Side-chain substitutions in a minibinder against inorganic diphosphatase

The target was an inorganic diphosphatase from Bacilli, an enzyme that splits pyrophosphate into phosphate, and the sequence used may cover just one domain of it. The binding site was spread over loops, strands and a short stretch of helix, where many acidic side chains lay among aromatic and basic ones.

Target sequence: MKFKERIFSGVIDRPVGFEDSFGNVYPINYGYIPELMGGDGEEQDVYIVSHDQQQPLEVFTGKLVAIIRRRDDIEDKWVLAPLDEKVNKDLIAEQTYFMEQYFDSWIEMVEENNDSSKGGYK

The starting design was a helical minibinder of 85 residues: QTPAEKRLERLKAEPSFQEMEKKLEKEFAEIRDLKTKDPEKWKRLRRSLMREVKEQFHAHLKKYPNPKERHEALAIYMKEFGAKQ

The two are predicted to dock like this:
């Protein structure tokens, strides 16, 4: 079913190059999906992952390709990618490591077709 | 008092943690008037600040070896700190 693709629009509030008040610099765009509630009642946070070099954005529309689970956090993070890209677990790990290195986390790929990672049972 | 509560109490007594809290509380105070004057902007700014709170709190939690205990301490702190703002 074509409508089962998980297309979302996110608001980017930490664009590429953003430096937070504690000195972390974002190498990819990061934001949230308005009106979609995440773990503790806050709107769902998203990373943007792409094979292409990213530029700073204000908004992004793409497909949900993965969920990052954290054993030591109260919420998950979603990963969006451009509709015309096939993004694998290695690329997601590489581009999100700047932040995920500080957590006890793992990547769960969203199963949409037979070309997805064969990561097995979750 | 649970182990997570006891560890949170010790963490809150550290000068570096107290300095972090003061800086964060100042930032929340700076946006307080927006809650009534521009609620949509306030919501976006508060959300960004709460993400910074979690990130900085987690950096201080690294000395705890057990992820479940870190999760429990984080849940307690985010509820307490968020309620003040």
């Amino acid at each position: 079913m074509k409508f089962k693709e998980r297309i979302f629009s996110g608001v980017i509030d930490r664009p590429v190059g953003f430096e937070d008040s504690f000195g972390n610099v974002y190498p990819i765009n990061y934001g949230y999906i308005p009106e979609l509630m995440g773990g503790d009642g806050e709107e769902q946070d998203v990373y943007i992952v792409s094979h292409d070099q990213q530029q700073p954005l204000e908004v992004f529309t793409g497909k949900l390709v993965a969920i990052i689970r954290r054993r030591d956090d109260i919420e998950d993070k979603w990963v969006l990618a451009p509709l015309d890209e096939k993004v694998n677990k290695d690329l997601i790990a590489e581009q999100t490591y700047f932040m995920e290195q500080y957590f006890d986390s793992w990547i769960e790929m969203v199963e949409e077709n037979n070309d997805s990672s064969k990561g097995g049972y979750k | 008092q649970t182990p997570a509560e006891k560890r949170l109490e010790r963490l809150k007594a550290e000068p570096s943690f107290q300095e972090m809290e003061k800086k964060l509380e100042k930032e929340f105070a700076e946006i307080r008037d927006l809650k009534t004057k521009d609620p949509e902007k306030w919501k976006r700014l508060r959300r960004s600040l709460m993400r910074e709170v979690k990130e900085q709190f987690h950096a201080h939690l690294k000395k705890y070896p057990n992820p479940k205990e870190r999760h429990e301490a984080l849940a307690i702190y985010m509820k307490e700190f968020g309620a003040k703002q």

The binder faced the target with its second, third and fourth helices. Each step made one substitution in the running best and was compared with it. All structures and effects described here were predicted by a model, and none was checked by experiment.

The first step was R44→N, in the binder's third helix, where the arginine only grazed target Y32. This was expected to hurt, and R44 stayed. The variant could not be placed reliably on the target, so no contacts explained the result. Asparagine suits helices less well than arginine does, which may have mattered more than the faint contact.

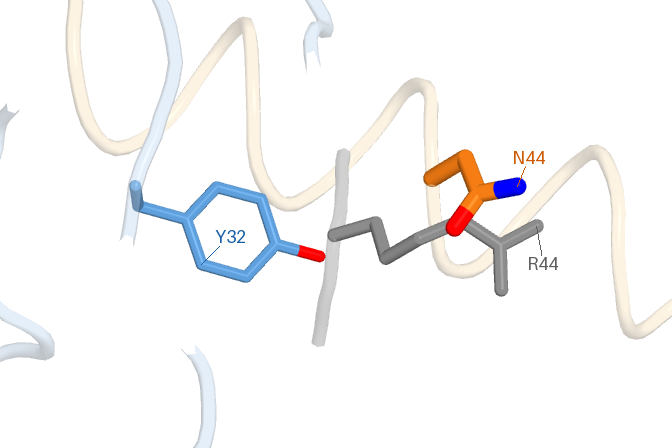
Binder R44→N near target Y32, with the old side chain in gray, the new one in orange and the target residue in blue. Only one of the repeated predictions is pictured each time, with dashes for its possible hydrogen bonds; the discussion ignores those that don't recur across predictions.

Further along that helix, E52→R reversed the charge of a glutamate that hydrogen-bonded to target S21 and lay against target F22. The substitution was expected to hurt and was dropped. No dependable arrangement of the complex emerged, but target R14 was nearby and could plausibly have repelled another arginine.

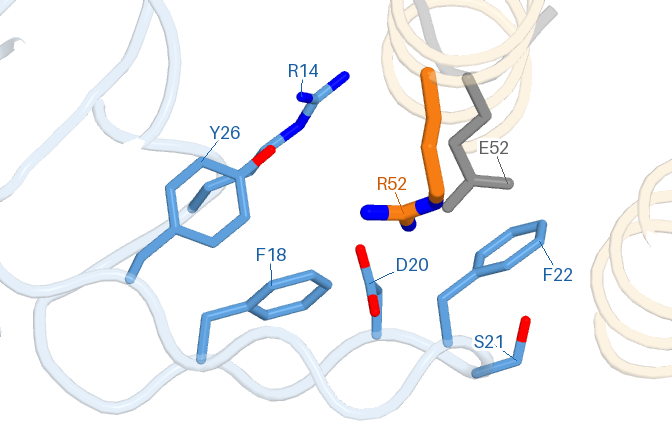
Binder E52→R with target R14, D20, S21, F22 and Y26.

K62→Y put an aromatic ring in place of a third-helix lysine that rested on target Y102. It too was expected to hurt, so the lysine remained. The binding geometry was uncertain, leaving the cause open. A tyrosine on the target does not guarantee that a second ring has the room or the angle to stack on it.

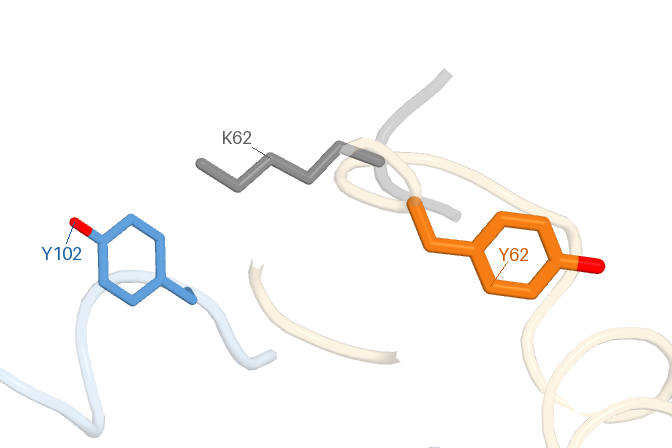
Binder K62→Y beside target Y102.

In the second helix, K23→A shortened a lysine that lightly brushed target F22. The change was expected to hurt, and the starting design was still the running best. With no trustworthy model of this complex, and so light an original contact, the reason was unclear.

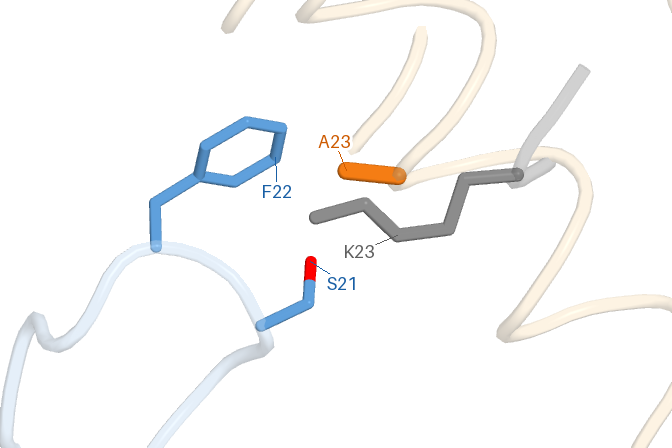
Binder K23→A near target S21 and F22.

Next came E55→V in the third helix. The glutamate formed a salt bridge with target R14, hydrogen-bonded to target Y26 and touched target M99, while sitting near the like charge of target D20. Valine was expected to help, and it entered the running best. It nestled against target M99, Y102 and F103, while binder E52 took up a salt bridge with target R14 and binder K54 reached target F103. The likely benefit was a nonpolar group against a nonpolar patch, with less repulsion at this position and a neighbor taking over the ion pair.

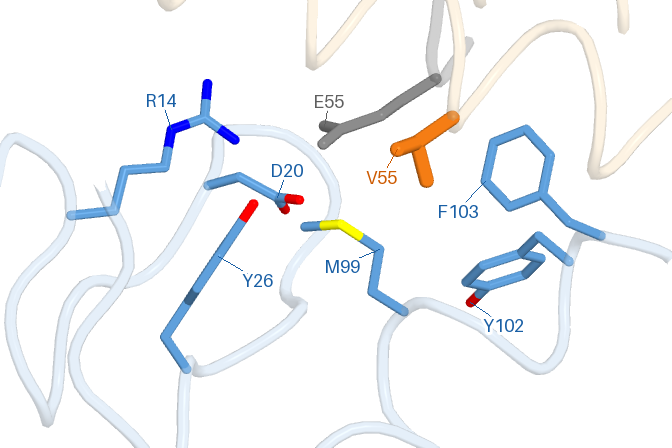
Binder E55→V among target R14, D20, Y26, M99, Y102 and F103.

R47→Y replaced a third-helix arginine that formed salt bridges with target E42 and D45, hydrogen-bonded to the backbone of target E43 and leaned on target Y32. This step was expected to hurt and was not carried forward. The tyrosine hydrogen-bonded to target D40 and D45 and still touched target E42, but neutral hydrogen bonds were probably a poor exchange for a positive charge among so many carboxylates.

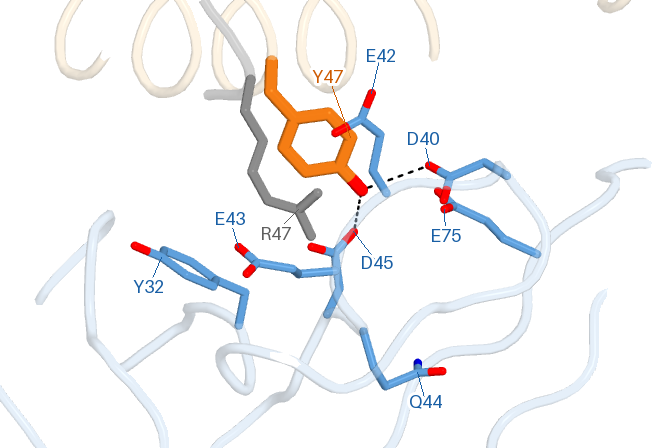
Binder R47→Y with target Y32, D40, E42, E43 and D45.

Also in the third helix, H58→M exchanged a histidine that lay against target D72, Y102 and F103 and hydrogen-bonded to the backbone of that aspartate. The substitution was expected to help greatly, and it joined V55 in the running best. Methionine touched the same residues without the hydrogen bond. Its flexible, nonpolar chain may have fitted beside the target's aromatic rings more comfortably than a rigid, polar imidazole.

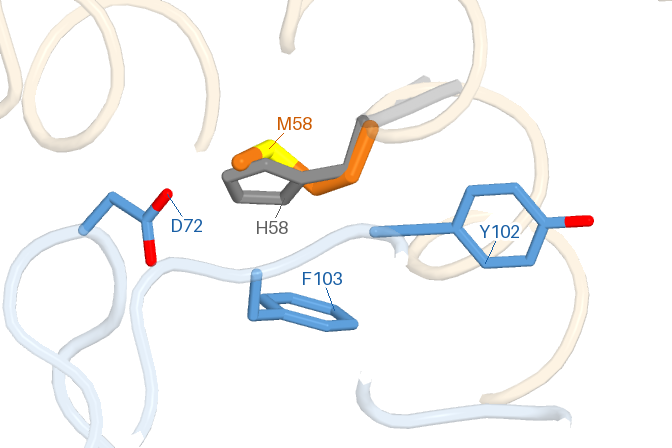
Binder H58→M against target D72, Y102 and F103.

L61→A trimmed a third-helix leucine that had no lasting contact with the target. It was expected to make little difference, and the leucine was retained. Alanine also stayed clear of the target, suggesting that the interface depended little on bulk here.

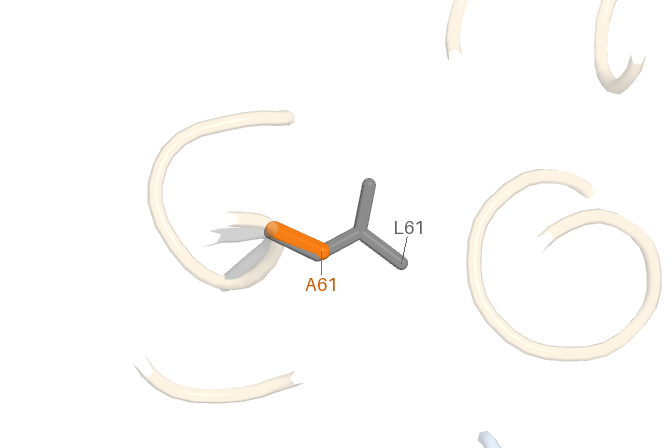
Binder L61→A, with no target residue close enough to be drawn.

M58→Y placed a phenol ring where the methionine met target D72, Y102 and F103. This was expected to hurt badly, so M58 stayed. The model gave no reliable placement for the variant. One reasonable inference is that the space could not take such a large, stiff side chain.

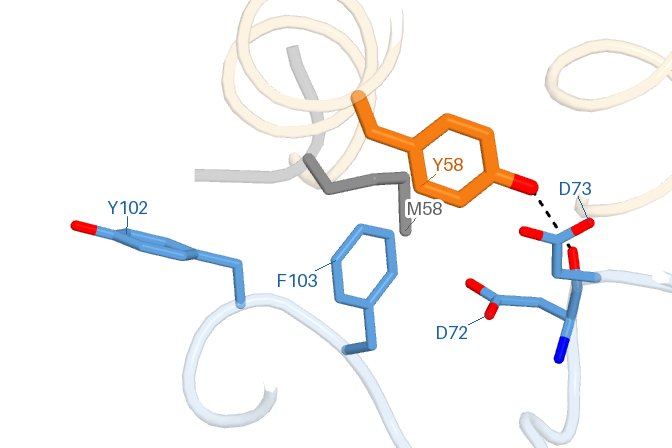
Binder M58→Y with target D72, D73, Y102 and F103.

Back in the second helix, L24→V shortened a leucine that sat against target F22. The expected effect was about neutral, and the running best kept L24. Valine still reached the ring. Elsewhere, binder R47 gained a salt bridge with target E43 and binder E52 a hydrogen bond to target S21, while E52 drew away from target F22 and binder V55 from target M99. These shifts may have canceled out or simply mattered little.

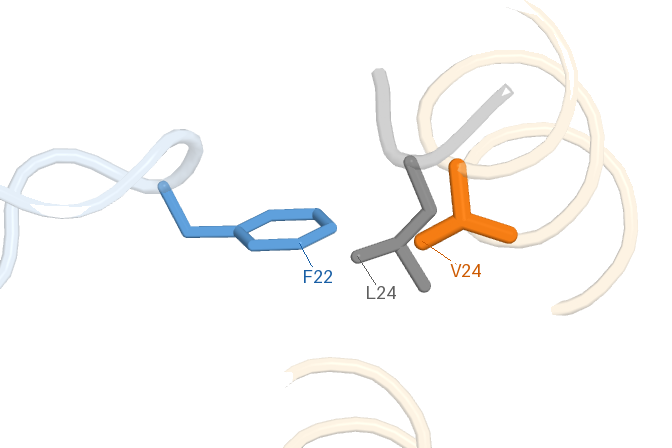
Binder L24→V beside target F22.

E30→K reversed a charge in the second helix, at a position with no persistent target contact. It was expected to help and became part of the running best. The lysine made no steady contact either, but binder K23 and E52 gained hydrogen bonds to the backbone of target S21, and binder R47 paired with target E43. Binder E52 lost touch with target F22, and binder V55 with target M99. Similar shifts had accompanied the neutral L24→V, so the contacts did not clearly explain the gain. A more positive binder may have better complemented the acidic target from a distance.

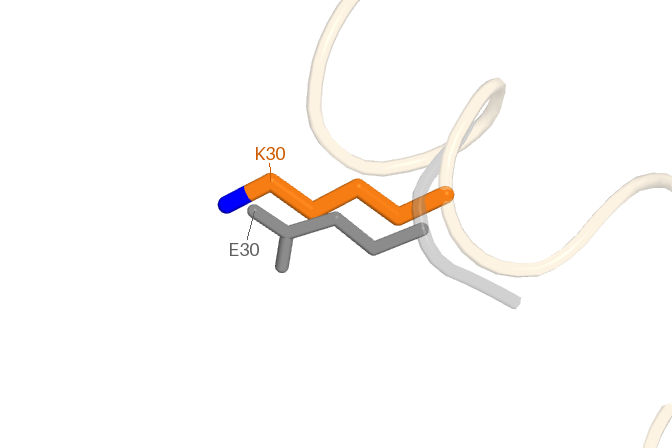
Binder E30→K, with no target residue near enough to appear.

In the fourth helix, R70→N replaced the binder arginine that lay along target D72 and formed a salt bridge with it. The change was expected to hurt severely and was discarded. Asparagine made no stable contact with the target. Binder E27 also lost a hydrogen bond to target S21, and binder K54 and M58 lost their packing against target D73 and D72, respectively. The arginine probably anchored this part of the binder to the acidic loop.

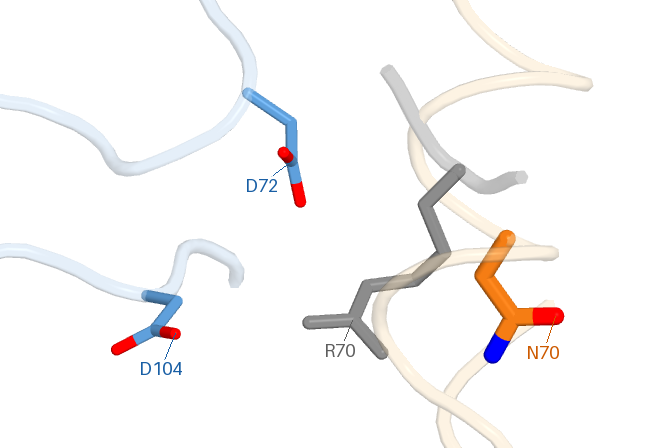
Binder R70→N near target D72 and D104.

R70→E put a carboxylate in place of that same partner of target D72. Again the substitution was expected to hurt a great deal, and the arginine was kept. The glutamate brought a like charge close to the target aspartate, and binder E27 lost its hydrogen bond to target S21. Since a neutral replacement had also fared poorly, the missing salt bridge seemed a better common explanation than repulsion alone.

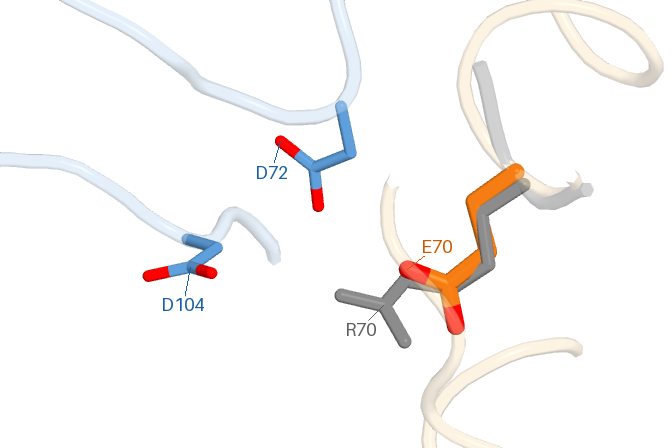
Binder R70→E near target D72 and D104.

One helical turn away, L74→Y enlarged a leucine that touched target D73. This was expected to hurt considerably, and L74 remained. Tyrosine contacted target D72, D73 and F103 and hydrogen-bonded to D73, while binder M58 gained contact with target Y102. However, binder K54 no longer packed against target D73 and moved away from target R70, and binder E27 lost its bond to target S21. The ring may have crowded its neighbors, showing that added contacts need not mean a better fit.

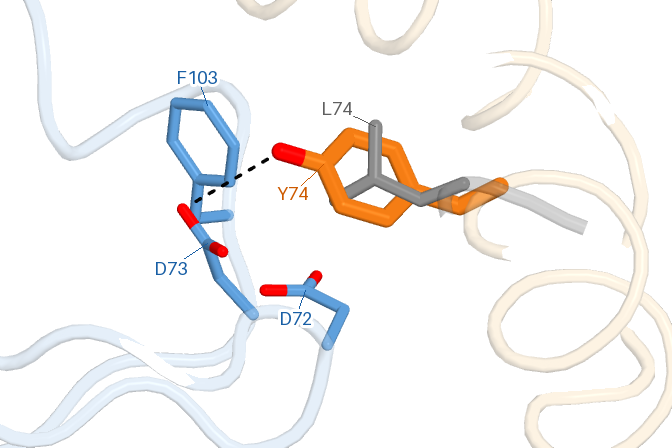
Binder L74→Y with target D72, D73 and F103.

H71→G removed a fourth-helix side chain that rested on target D72 and D73. It was expected to neither help nor hurt appreciably, so the histidine stayed. Glycine only skimmed those aspartates, which implied that the histidine's contacts contributed little.

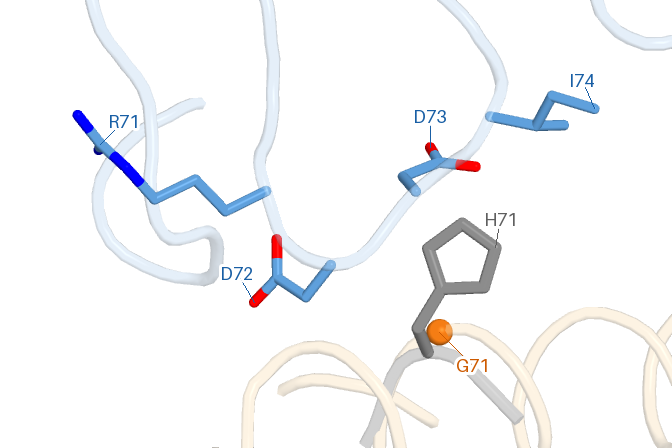
Binder H71→G beside target R71, D72, D73 and I74.

R44→K swapped one basic residue for another where the binder's arginine grazed target Y32. Little change was expected, and the running best was left as it was. Lysine made the same faint contact, and binder R70 gained a salt bridge with target D104. Taken with the asparagine result, this suggested that positive charge, helix compatibility or both mattered at position 44.

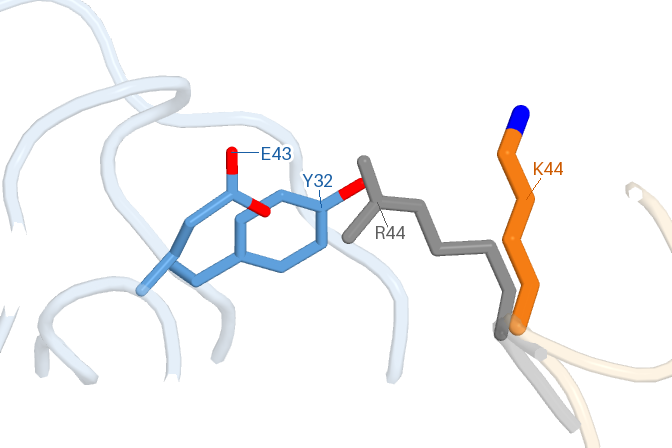
Binder R44→K near target Y32 and E43.

M58→F introduced a nonpolar ring at the methionine, which in the running best touched target D72 and F103. Phenylalanine was expected to hurt sharply and was not adopted. It contacted target D72, Y102 and F103, and binder V55 regained target M99, so the contacts alone did not account for the loss. Histidine, tyrosine and phenylalanine all fared far worse than methionine, pointing to a need for a slender, flexible shape.

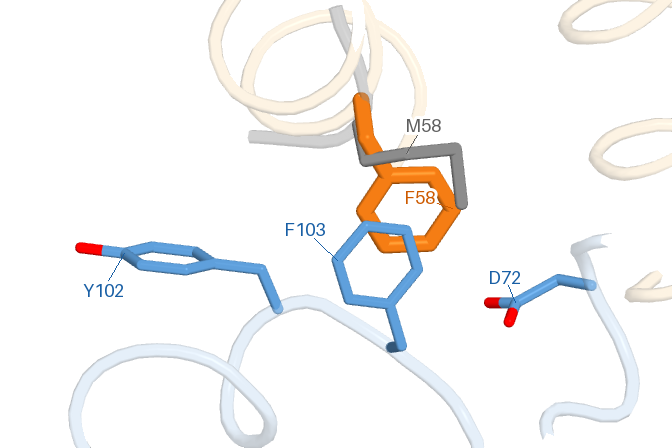
Binder M58→F against target D72, Y102 and F103.

R47→H shortened the arginine that now formed salt bridges with target E43 and D45, bonded to the backbone of E43 and lay on target Y32. The substitution was expected to hurt, and R47 was retained. Histidine made only glancing contact with target E42, E43 and D45. Like tyrosine, it probably lacked the combination of reach and positive charge suited to this acidic patch.

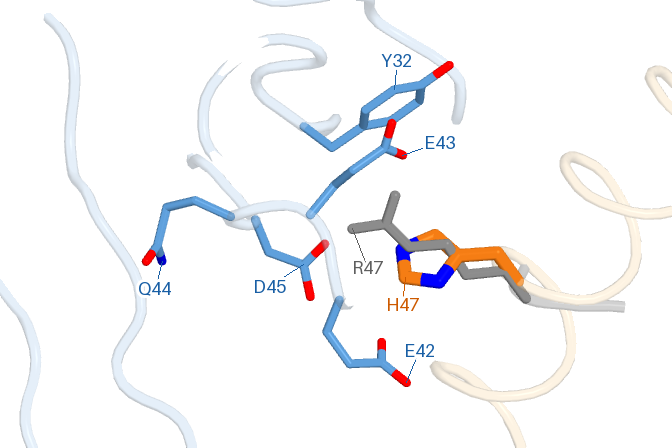
Binder R47→H with target Y32, E42, E43 and D45.

The best design overall carried E55→V, H58→M and E30→K, which together were expected to help greatly relative to the start. Its interface was modeled with confidence.

Final sequence: QTPAEKRLERLKAEPSFQEMEKKLEKEFAKIRDLKTKDPEKWKRLRRSLMREVKVQFMAHLKKYPNPKERHEALAIYMKEFGAKQ

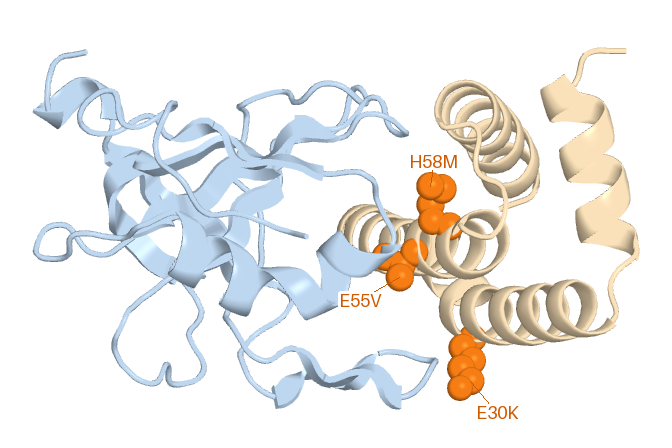
The final complex, with the target in pale blue, the binder in pale orange and the substituted side chains K30, V55 and M58 as orange spheres.

Against this target, the predictions favored long, positive side chains facing the acidic patches. Binder R70 paired with target D72 and binder R47 with target E43 and D45, and every replacement tried for either was expected to hurt. Binder R51 bridged to target D13 and D45, and binder K54 to target D73 and E75, although neither was varied. Beside target Y102 and F103, the preference was for modest nonpolar side chains, with valine at binder position 55 and flexible methionine at 58. Binder M20, K23 and L24 covered target F22, with valine tolerated at 24, while binder E52 offered an acidic partner to target R14. Away from direct contact, lysine was favored over glutamate at binder position 30.

On the binder, the predictions argued against rings at 58, tyrosine at 62 or 74, arginine at 52, and giving up the basic side chains at 23, 44, 47 or 70. They were largely indifferent to shrinking positions 61 and 71. Overall, they favored matched charges and side chains that fitted the available space over added bulk and extra contacts.